# Nanobody substitutions against ribosomal protein bL21

The target was large ribosomal subunit protein bL21 from Bacteroidia.

Target sequence: MYAIVEINGQQFKAEAGKKLFVHHIQNAENGTTVEFDKVLLVDKDGAITVGVPTVEGAKVVCQIVSSMVKGDKVLVFHKKRRKGHRKLNGHRQQFTELTITEVVA

Starting nanobody, numbered sequentially: QVQLVESGGGVVQPGRSLRLSCAASGFTGIADLEGWYRQAPGKQRELVAYILSNFDIIRYADSVKGRFTISRDNSKNTMYLQMNSLKPEDTAVYYCARIDDLLIGELYWGQGTQVTVSS

Co-folded model of the target and the binder:
């Protein structure tokens, strides 16, 4: 069983026991529970329910594992490069790490 | 106006193959969800197979897994269902279904194409 859930404008596949990395949630505290109710689709072993736009009564329950995790380095290219400025700049996106505890459908 | 048109249905003997097509017109871009449903007489419409493009998910109903293959041709905006090793149980009207954007959730259906598997 899985759901497709929208979190902060992005869609994620949600399965209980799996992890999600979502855009950093301000004021998120490690070990606390968050719930997401923008469930767009539920698949129960091939029995699909599609929302209009959301599946009524469905939610994804998560526990915050780490409120701030930095992702892989993203290389930023500048259009004008000079000899003294040819090094690659690293930039890391900020995420909140969640464990999905339950998909309620 | 948007439209889904199924084709490729017919009458075939058990063990034979058919390929269904679903041509989409008037839609822009690639759909979030595309799929095939079927409805046998006196039964409810059931999912056969679907594609969730943004997640690279393809799923099949257990009754067709290993025999049917869903695919699409983005250049023709057409979805296909290759149906191999057909059984009398596969007799139904087959509908294609489409959702452009899951956030909007508007489900579009084709008119259906009849598939009959009999001796």
């Amino acid at each position: 069983m899985y759901a497709i859930v929208e979190i902060n404008g992005q869609q994620f596949k949600a399965e209980a026991g799996k992890k999600l990395f979502v855009h950093h949630i301000q004021n998120a505290e490690n070990g606390t529970t968050v719930e997401f109710d923008k469930v767009l689709l539920v698949d129960k072993d091939g029995a699909i329910t599609v929302g209009v736009p959301t599946v009524e009564g469905a939610k994804v329950v998560c526990q915050i594992v780490s409120s701030m995790v930095k992702g892989d380095k993203v290389l930023v290219f500048h259009k004008k490069r000079r000899k003294g400025h040819r090094k690659l700049n690293g930039h890391r996106q900020q995420f909140t790490e969640l464990t999905i505890t339950e998909v309620v459908a | 106006q948007v439209q889904l048109v199924e084709s490729g249905g017919g009458v075939v003997q058990p063990g034979r193959s058919l390929r269904l097509s679903c041509a989409a017109s008037g839609f822009t871009g690639i759909a979030d969800l595309e799929g095939w449903y079927r409805q046998a007489p006196g039964k409810q419409r059931e999912l056969v197979a679907y594609i969730l493009s943004n997640f690279d998910i393809i799923r099949y109903a257990d009754s067709v897994k290993g025999r049917f293959t869903i695919s699409r041709d983005n250049s023709k905006n057409t979805m296909y269902l290759q149906m191999n090793s057909l059984k009398p149980e596969d007799t139904a009207v087959y509908y294609c279904a489409r959702i452009d954007d899951l956030l909007i959730g508007e489900l579009y259906w084709g008119q259906g194409t009849q598939v009959t598997v009999s001796s």

All structures and effects reported here were computed by a prediction model, not measured.

## p.Tyr50Pro and p.Phe55Tyr

Together, p.Tyr50Pro and p.Phe55Tyr sharply lowered predicted affinity. In the binder's CDR2, Tyr50 had hydrogen-bonded to target Tyr2 and Asp43, while Phe55 lay against target Ile4, Gln11, Phe12 and Lys13. The mutant could not be placed reliably. Proline cannot supply those hydrogen bonds, and an added hydroxyl may have fitted poorly at position 55.

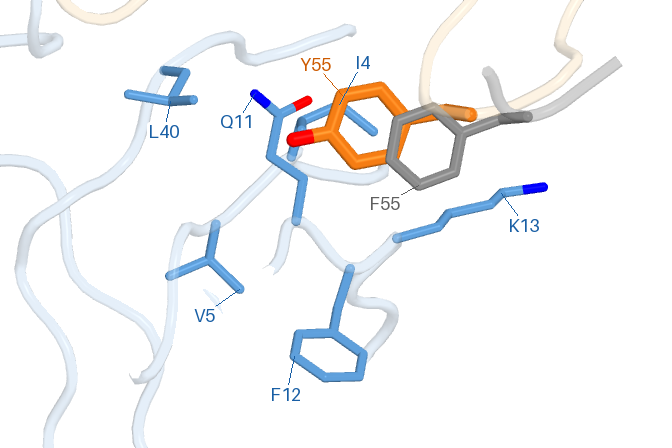
p.Phe55Tyr overlaid on the earlier pose, with the old side chain gray, the new orange, and target residues including Ile4 and Phe12 blue. These views use one predicted model apiece and draw its polar contacts as dashes; a bond that most other predictions lack is treated as absent in the text.

## p.Phe55Thr and p.Ile99Met

When the binder took on p.Phe55Thr and p.Ile99Met, its modelled engagement was severely impaired, and no dependable pose emerged. Threonine probably covered too little of the surface beneath Phe55. In CDR3, flexible methionine replaced a branched side chain that had rested on target Val50.

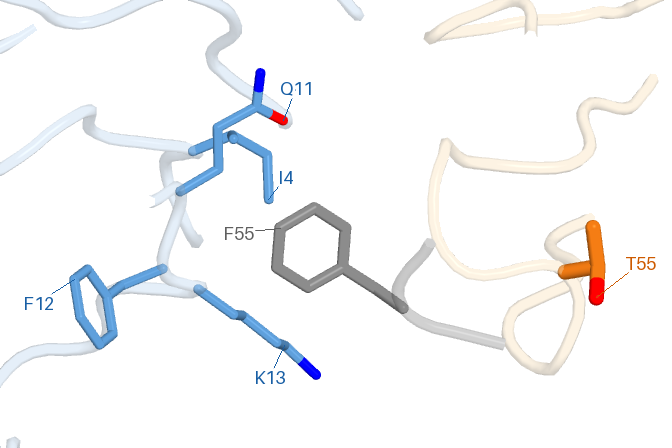
p.Phe55Thr overlaid on the earlier pose, beside target Ile4, Gln11, Phe12 and Lys13.

## p.Asp101Leu and p.Leu102His

As a result of p.Asp101Leu and p.Leu102His, predicted affinity decreased. In CDR3, Asp101 had only grazed target Gln11, whereas Leu102 had packed against target Leu40. The new pose was uncertain, but polar histidine was plausibly a poorer partner for that leucine.

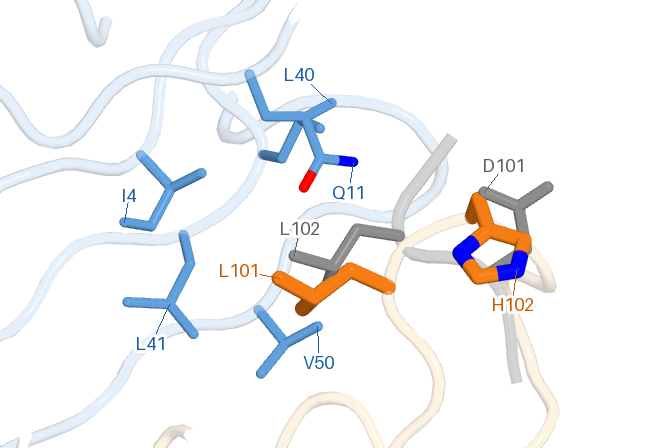
p.Asp101Leu and p.Leu102His with target Ile4, Gln11 and Leu40.

## p.Ile57Phe and p.Arg59His

The pair p.Ile57Phe and p.Arg59His greatly reduced computed affinity. In CDR2, Ile57 had contacted target Tyr2 and Lys13, and Arg59 had formed a salt bridge with target Asp43. No reliable placement was found. Histidine, shorter and mostly neutral, was unlikely to sustain the bridge, and phenylalanine may have crowded its neighbours.

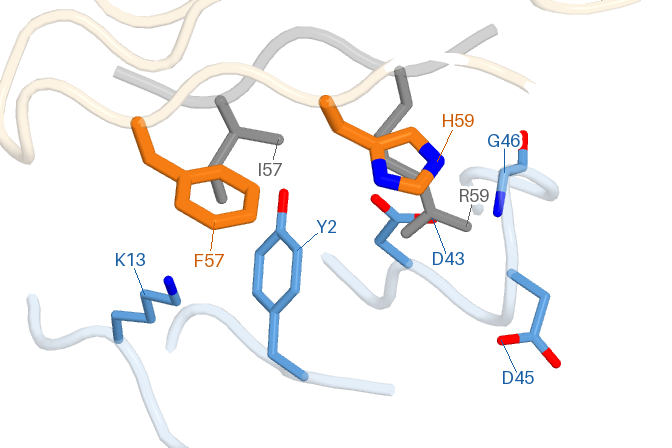
p.Ile57Phe and p.Arg59His with target Tyr2, Lys13 and Asp43.

## p.Ile99Val and p.Leu103Arg

With p.Ile99Val and p.Leu103Arg, predicted engagement was enhanced, and this mutant became the working design. Val99 kept the contact with target Val50. Leu103 had packed against target Glu6 and Leu40, which Arg103 only brushed, and binder Leu52 lost its packing with target Leu41. A positive charge near Glu6 may have helped, although the contacts did not clearly explain the gain.

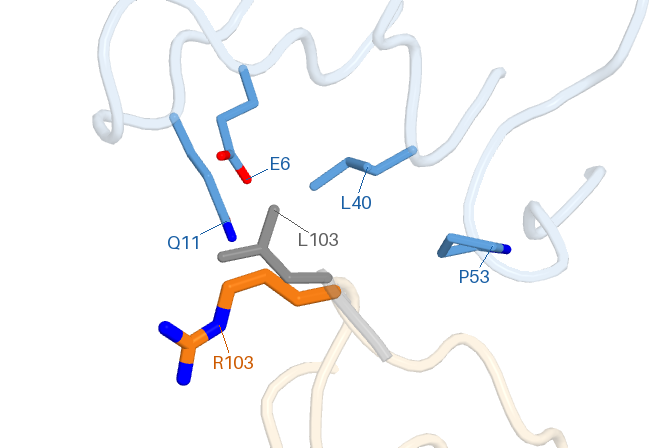
p.Leu103Arg with target Glu6, Gln11, Leu40 and Pro53.

## p.Asp100Leu and p.Ile104Thr

Following p.Asp100Leu and p.Ile104Thr, computed affinity increased, and both CDR3 substitutions were carried forward. Neither residue at position 100 touched the target consistently, and Thr104, like isoleucine, skimmed the target loop from Gly51 to Pro53. These contacts left the improvement unexplained.

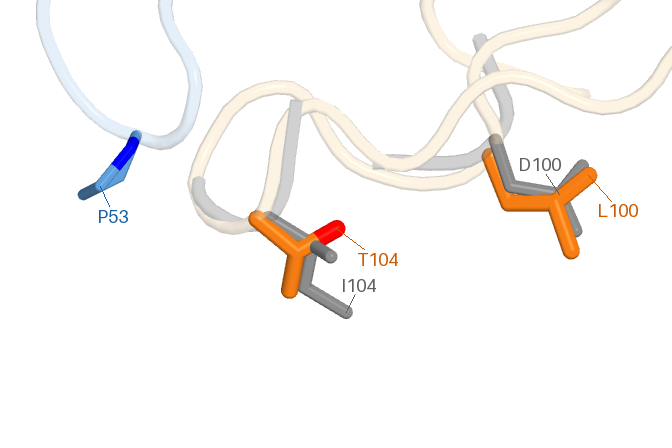
p.Asp100Leu and p.Ile104Thr with target Pro53.

## p.Tyr50Phe and p.Leu52Asp

Introducing p.Tyr50Phe and p.Leu52Asp lowered predicted affinity steeply and left the pose unresolved. Phenylalanine lacked the hydroxyl for bonding to target Tyr2 and Asp43. Aspartate put a charge where Leu52 had met target Tyr2 and Ile4, a largely nonpolar site where shedding water would probably be costly.

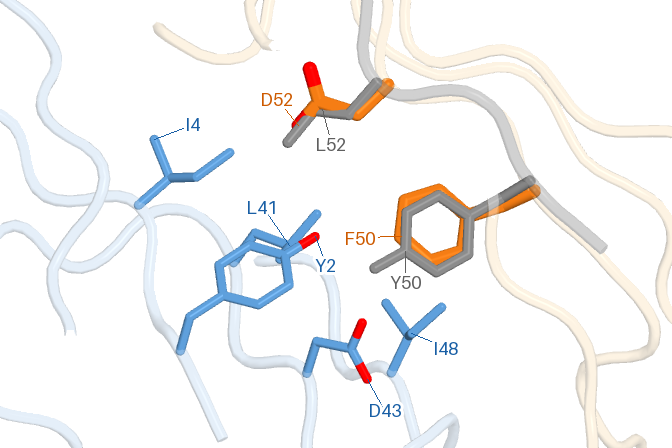
p.Tyr50Phe and p.Leu52Asp with target Tyr2, Ile4 and Asp43.

## p.Leu33Glu and p.Arg103Tyr

Once the binder carried p.Leu33Glu and p.Arg103Tyr, its expected engagement was much weaker. In the working design, Leu33 of CDR1 lay against target Ile48, and Arg103 now formed a salt bridge with target Glu6 and a hydrogen bond to the backbone of target Gly9. The mutant had no trustworthy pose. Glutamate probably suited Ile48 poorly, and tyrosine could not replace the positive charge.

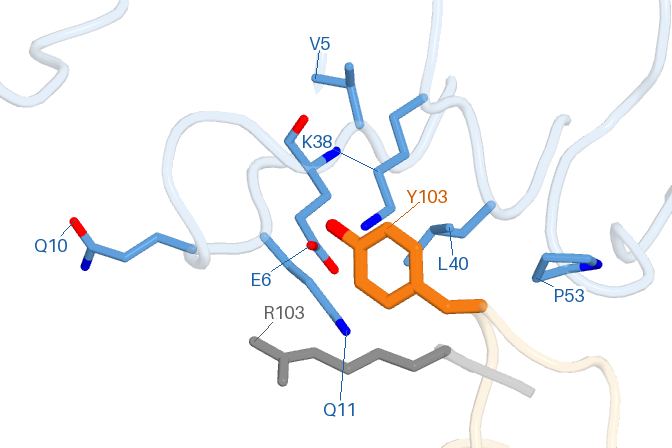
p.Arg103Tyr overlaid on the earlier pose, near target Glu6, Gln11 and Leu40.

## p.Leu33Arg and p.Tyr50Leu

As a result of p.Leu33Arg and p.Tyr50Leu, predicted affinity fell sharply. Both original residues had packed against target Ile48. Although the mutant's placement was uncertain, a charge beside that hydrophobic residue and the loss of the Tyr50 hydrogen bonds were both plausible causes.

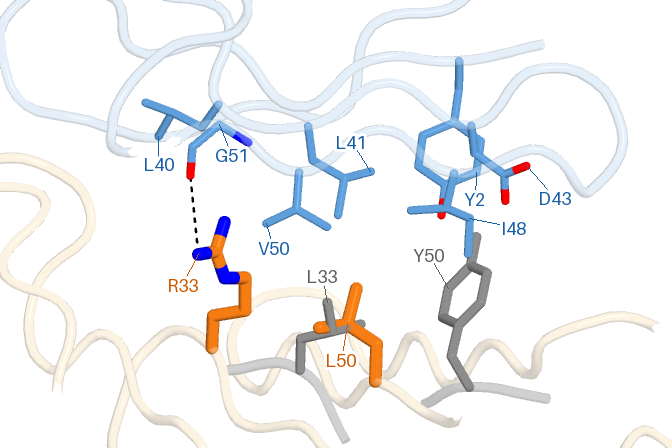
p.Leu33Arg and p.Tyr50Leu with target Tyr2, Asp43 and Ile48.

## p.Leu102Phe and p.Thr104Arg

Combining p.Leu102Phe and p.Thr104Arg greatly lowered modelled affinity. Phe102 kept leucine's contacts with target Ile4 and Leu40 and added Leu41, while Arg104 lost the light contact with the target loop. Elsewhere, binder Leu33 and Leu47 lost their packing with target Ile48, as did binder Leu52 with target Ile4. The bulkier residues may have unseated the neighbouring interface.

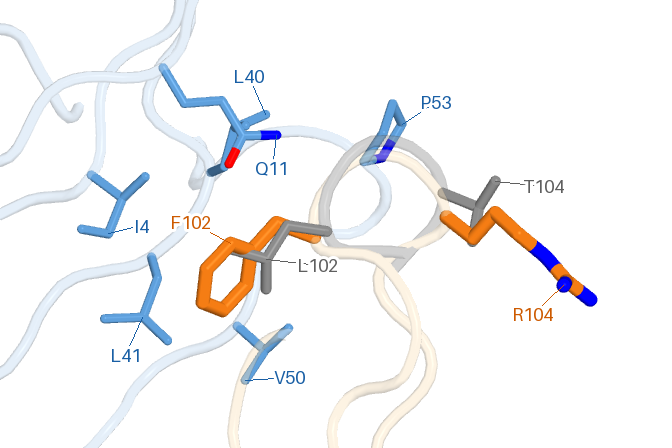
p.Leu102Phe and p.Thr104Arg with target Ile4, Leu40, Leu41 and Pro53.

## p.Leu52Ile and p.Arg59Lys

When the binder took on p.Leu52Ile and p.Arg59Lys, predicted engagement was roughly preserved, and the working design was retained. Ile52 stayed against target Ile4 and exchanged target Tyr2 for Leu41. Lys59 only brushed target Tyr2 and Asp43, without arginine's salt bridge. Conserving hydrophobicity at one position and charge at the other apparently sufficed.

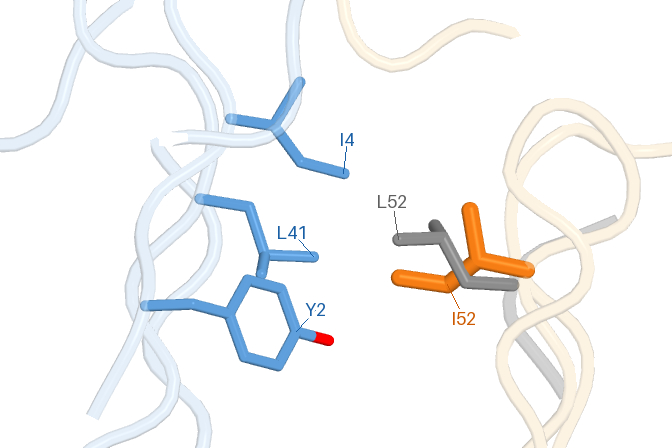
p.Leu52Ile with target Tyr2, Ile4 and Leu41.

## p.Tyr50Val and p.Arg59Glu

After p.Tyr50Val and p.Arg59Glu, computed affinity dropped steeply. Val50 still reached target Ile48 but made neither of tyrosine's hydrogen bonds. Glu59 replaced the salt bridge with a probably repulsive negative charge beside target Asp43. Binder Leu33, Leu52 and Phe55 also lost packing against target Ile48, Ile4 and Lys13, respectively.

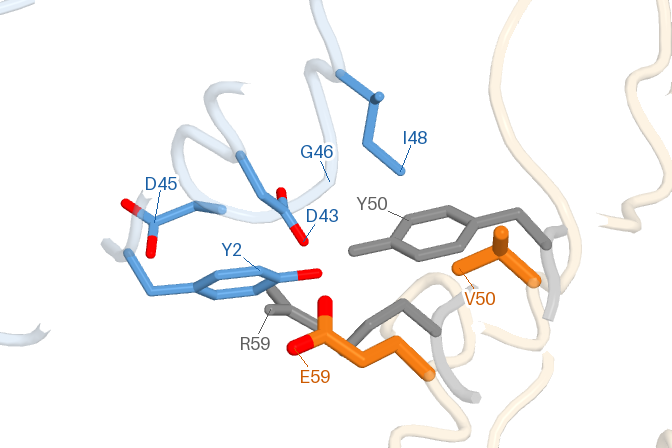
p.Tyr50Val and p.Arg59Glu with target Tyr2, Asp43 and Ile48.

## p.Val99Gly and p.Arg103Lys

Together, p.Val99Gly and p.Arg103Lys cut predicted affinity severely. Glycine gave up a light contact with target Val50 and may have loosened CDR3. Lys103 kept the charge but lost the bonds to target Glu6 and Gly9, suggesting that arginine's reach and geometry mattered. Binder Leu52 regained target Leu41, while binder Leu33 lost target Ile48.

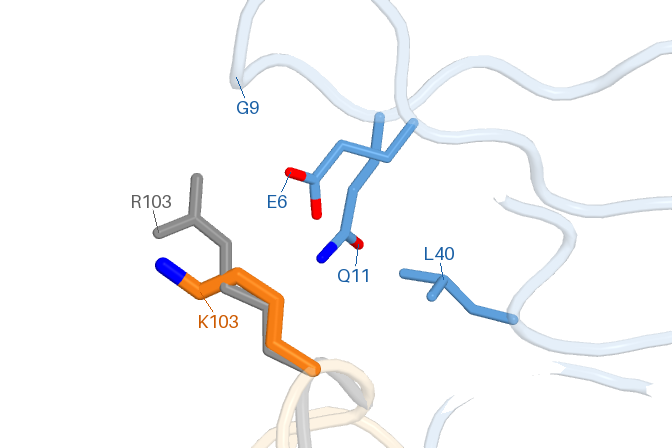
p.Arg103Lys with target Glu6, Gly9, Gln11 and Leu40.

## p.Thr104Ile and p.Leu107Met

With p.Thr104Ile and p.Leu107Met, modelled engagement was enhanced, and both entered the working design. The restored Ile104 skimmed target Gly51 to Pro53 as threonine had. Met107 just reached target Val50, whereas leucine had made no consistent contact. This marginal addition may have helped, but the two substitutions were not tested separately.

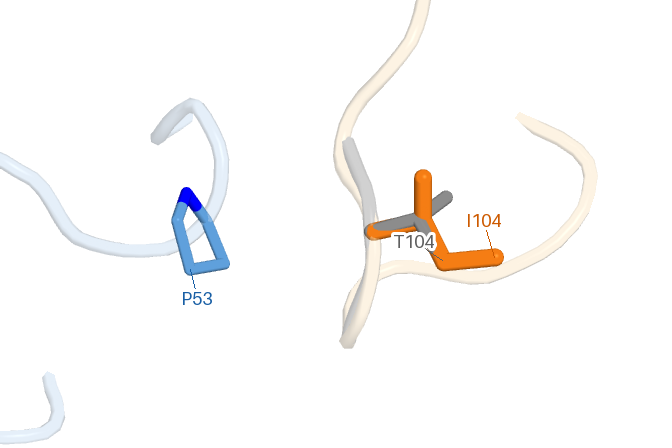
p.Thr104Ile with target Pro53.

## p.Val99Leu and p.Gly105His

As a result of p.Val99Leu and p.Gly105His, predicted affinity decreased. Val99 had sat against target Val50, which Leu99 only grazed. His105 packed against target Val52, where glycine had lightly touched Val50 to Val52. The new packing may not have offset a poorer fit at position 99 or the loss of glycine's flexibility.

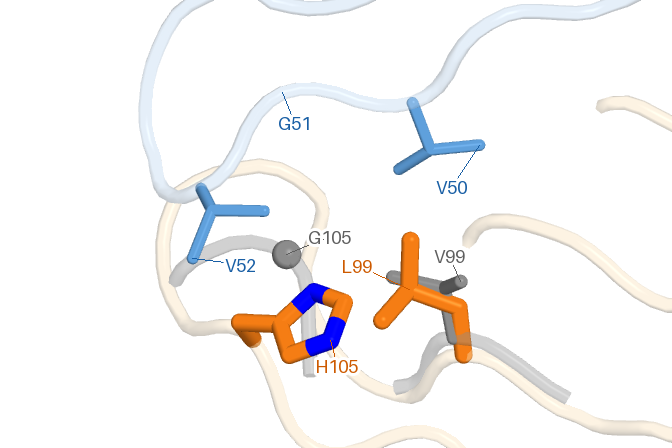
p.Val99Leu and p.Gly105His with target Val50, Gly51 and Val52.

## p.Tyr50Phe and p.Ile104Trp

The pair p.Tyr50Phe and p.Ile104Trp sharply reduced computed affinity. Phe50 remained against target Ile48 without the hydrogen bonds to Tyr2 and Asp43, and Trp104 brushed only Pro53 of the target loop. Binder Leu33 and Val99 lost their packing, although Leu52 gained target Leu41. The missing hydroxyl, tryptophan's bulk or both could have been responsible.

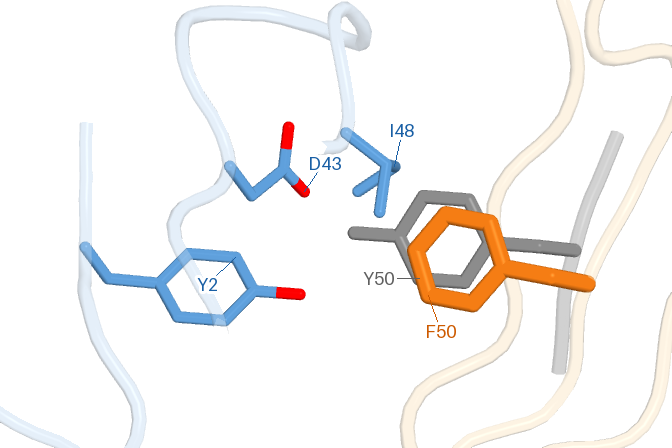
p.Tyr50Phe with target Tyr2, Asp43 and Ile48.

## p.Tyr50Ile and p.Phe55Leu

Once the binder carried p.Tyr50Ile and p.Phe55Leu, predicted engagement was severely impaired. Ile50 kept target Ile48 but lost the hydrogen bonds. Leu55 held target Ile4 and Phe12 but no longer covered Gln11 or Lys13. Binder Arg103 gained packing with target Glu6, while binder Leu33 lost Ile48. Hydrophobicity alone seemed insufficient for this pair of positions.

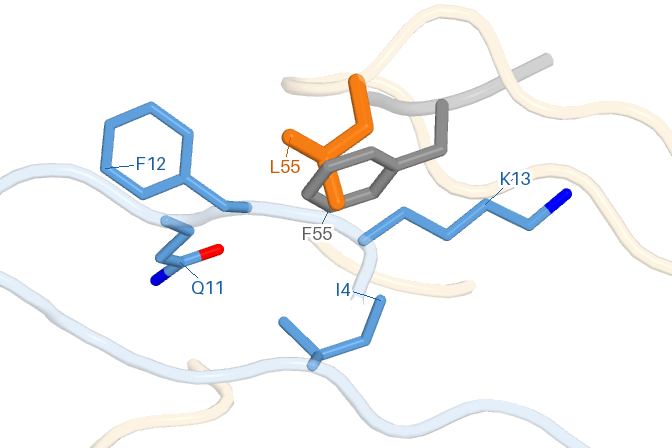
p.Phe55Leu with target Ile4, Gln11, Phe12 and Lys13.

## p.Leu52Arg and p.Met107Leu

Following p.Leu52Arg and p.Met107Leu, expected affinity fell steeply, and no reliable pose remained. Position 107 reverted to a previously tolerated leucine, replacing a methionine that only grazed target Val50. The likelier cause was therefore a charge where Leu52 had met target Tyr2 and Ile4, consistent with the aspartate mutant.

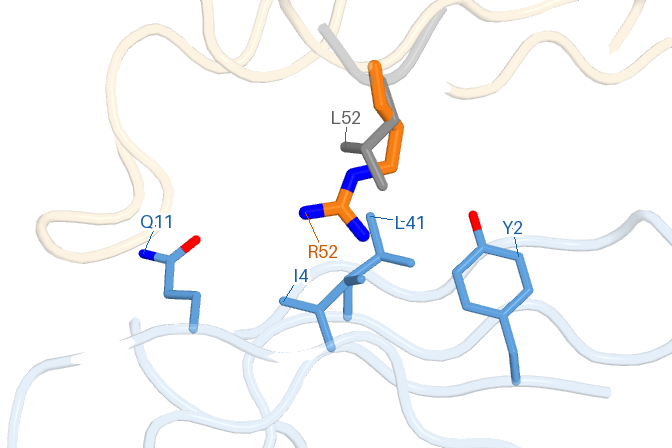
p.Leu52Arg overlaid on the earlier pose, near target Tyr2, Ile4 and Leu41.

## Final design: p.Ile99Val, p.Asp100Leu, p.Leu103Arg and p.Leu107Met

The best design was the working design obtained with p.Thr104Ile and p.Leu107Met. It differed from the start at four CDR3 positions, had a confidently modelled interface and was predicted to bind far better.

Final sequence: QVQLVESGGGVVQPGRSLRLSCAASGFTGIADLEGWYRQAPGKQRELVAYILSNFDIIRYADSVKGRFTISRDNSKNTMYLQMNSLKPEDTAVYYCARVLDLRIGEMYWGQGTQVTVSS

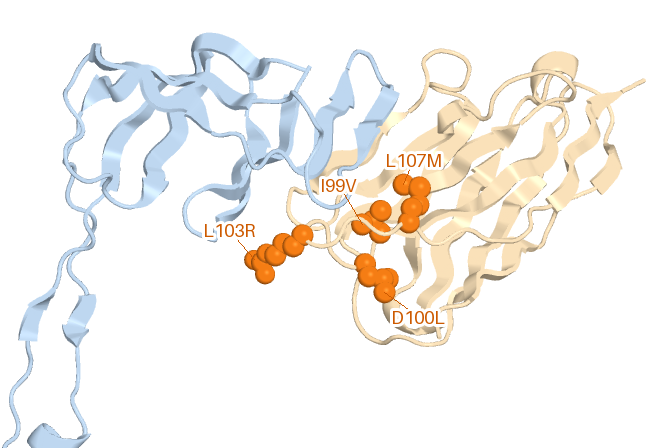
The final complex, with the target pale blue, the binder pale orange and side chains that differ from the start as orange spheres.

## What the predictions favored

The predictions favored hydrophobic coverage of the target's strands, supported by a few polar bonds. CDR2 carried much of the interface: Tyr50 bonded to target Tyr2 and Asp43, Phe55 spanned target Ile4 and Gln11 to Lys13, and Ile57 met target Tyr2 and Lys13. Position 52 suited leucine or isoleucine against target Ile4, and position 59 suited arginine or lysine near target Asp43.

Around this core, the favored side chains were aliphatic: Leu33 and framework Leu47 on target Ile48, compact Val99 on target Val50, and Leu102 on target Leu40. Arg103 near target Glu6 accompanied the better designs, although its salt bridge was not present in every model.

Because substitutions came in pairs, individual preferences remained inferences. On that basis, the predictions argued against replacing binder Tyr50 or Phe55, placing charges at 33 or 52, an acid at 59 or glycine at 99, and adding bulk at 102 or 104.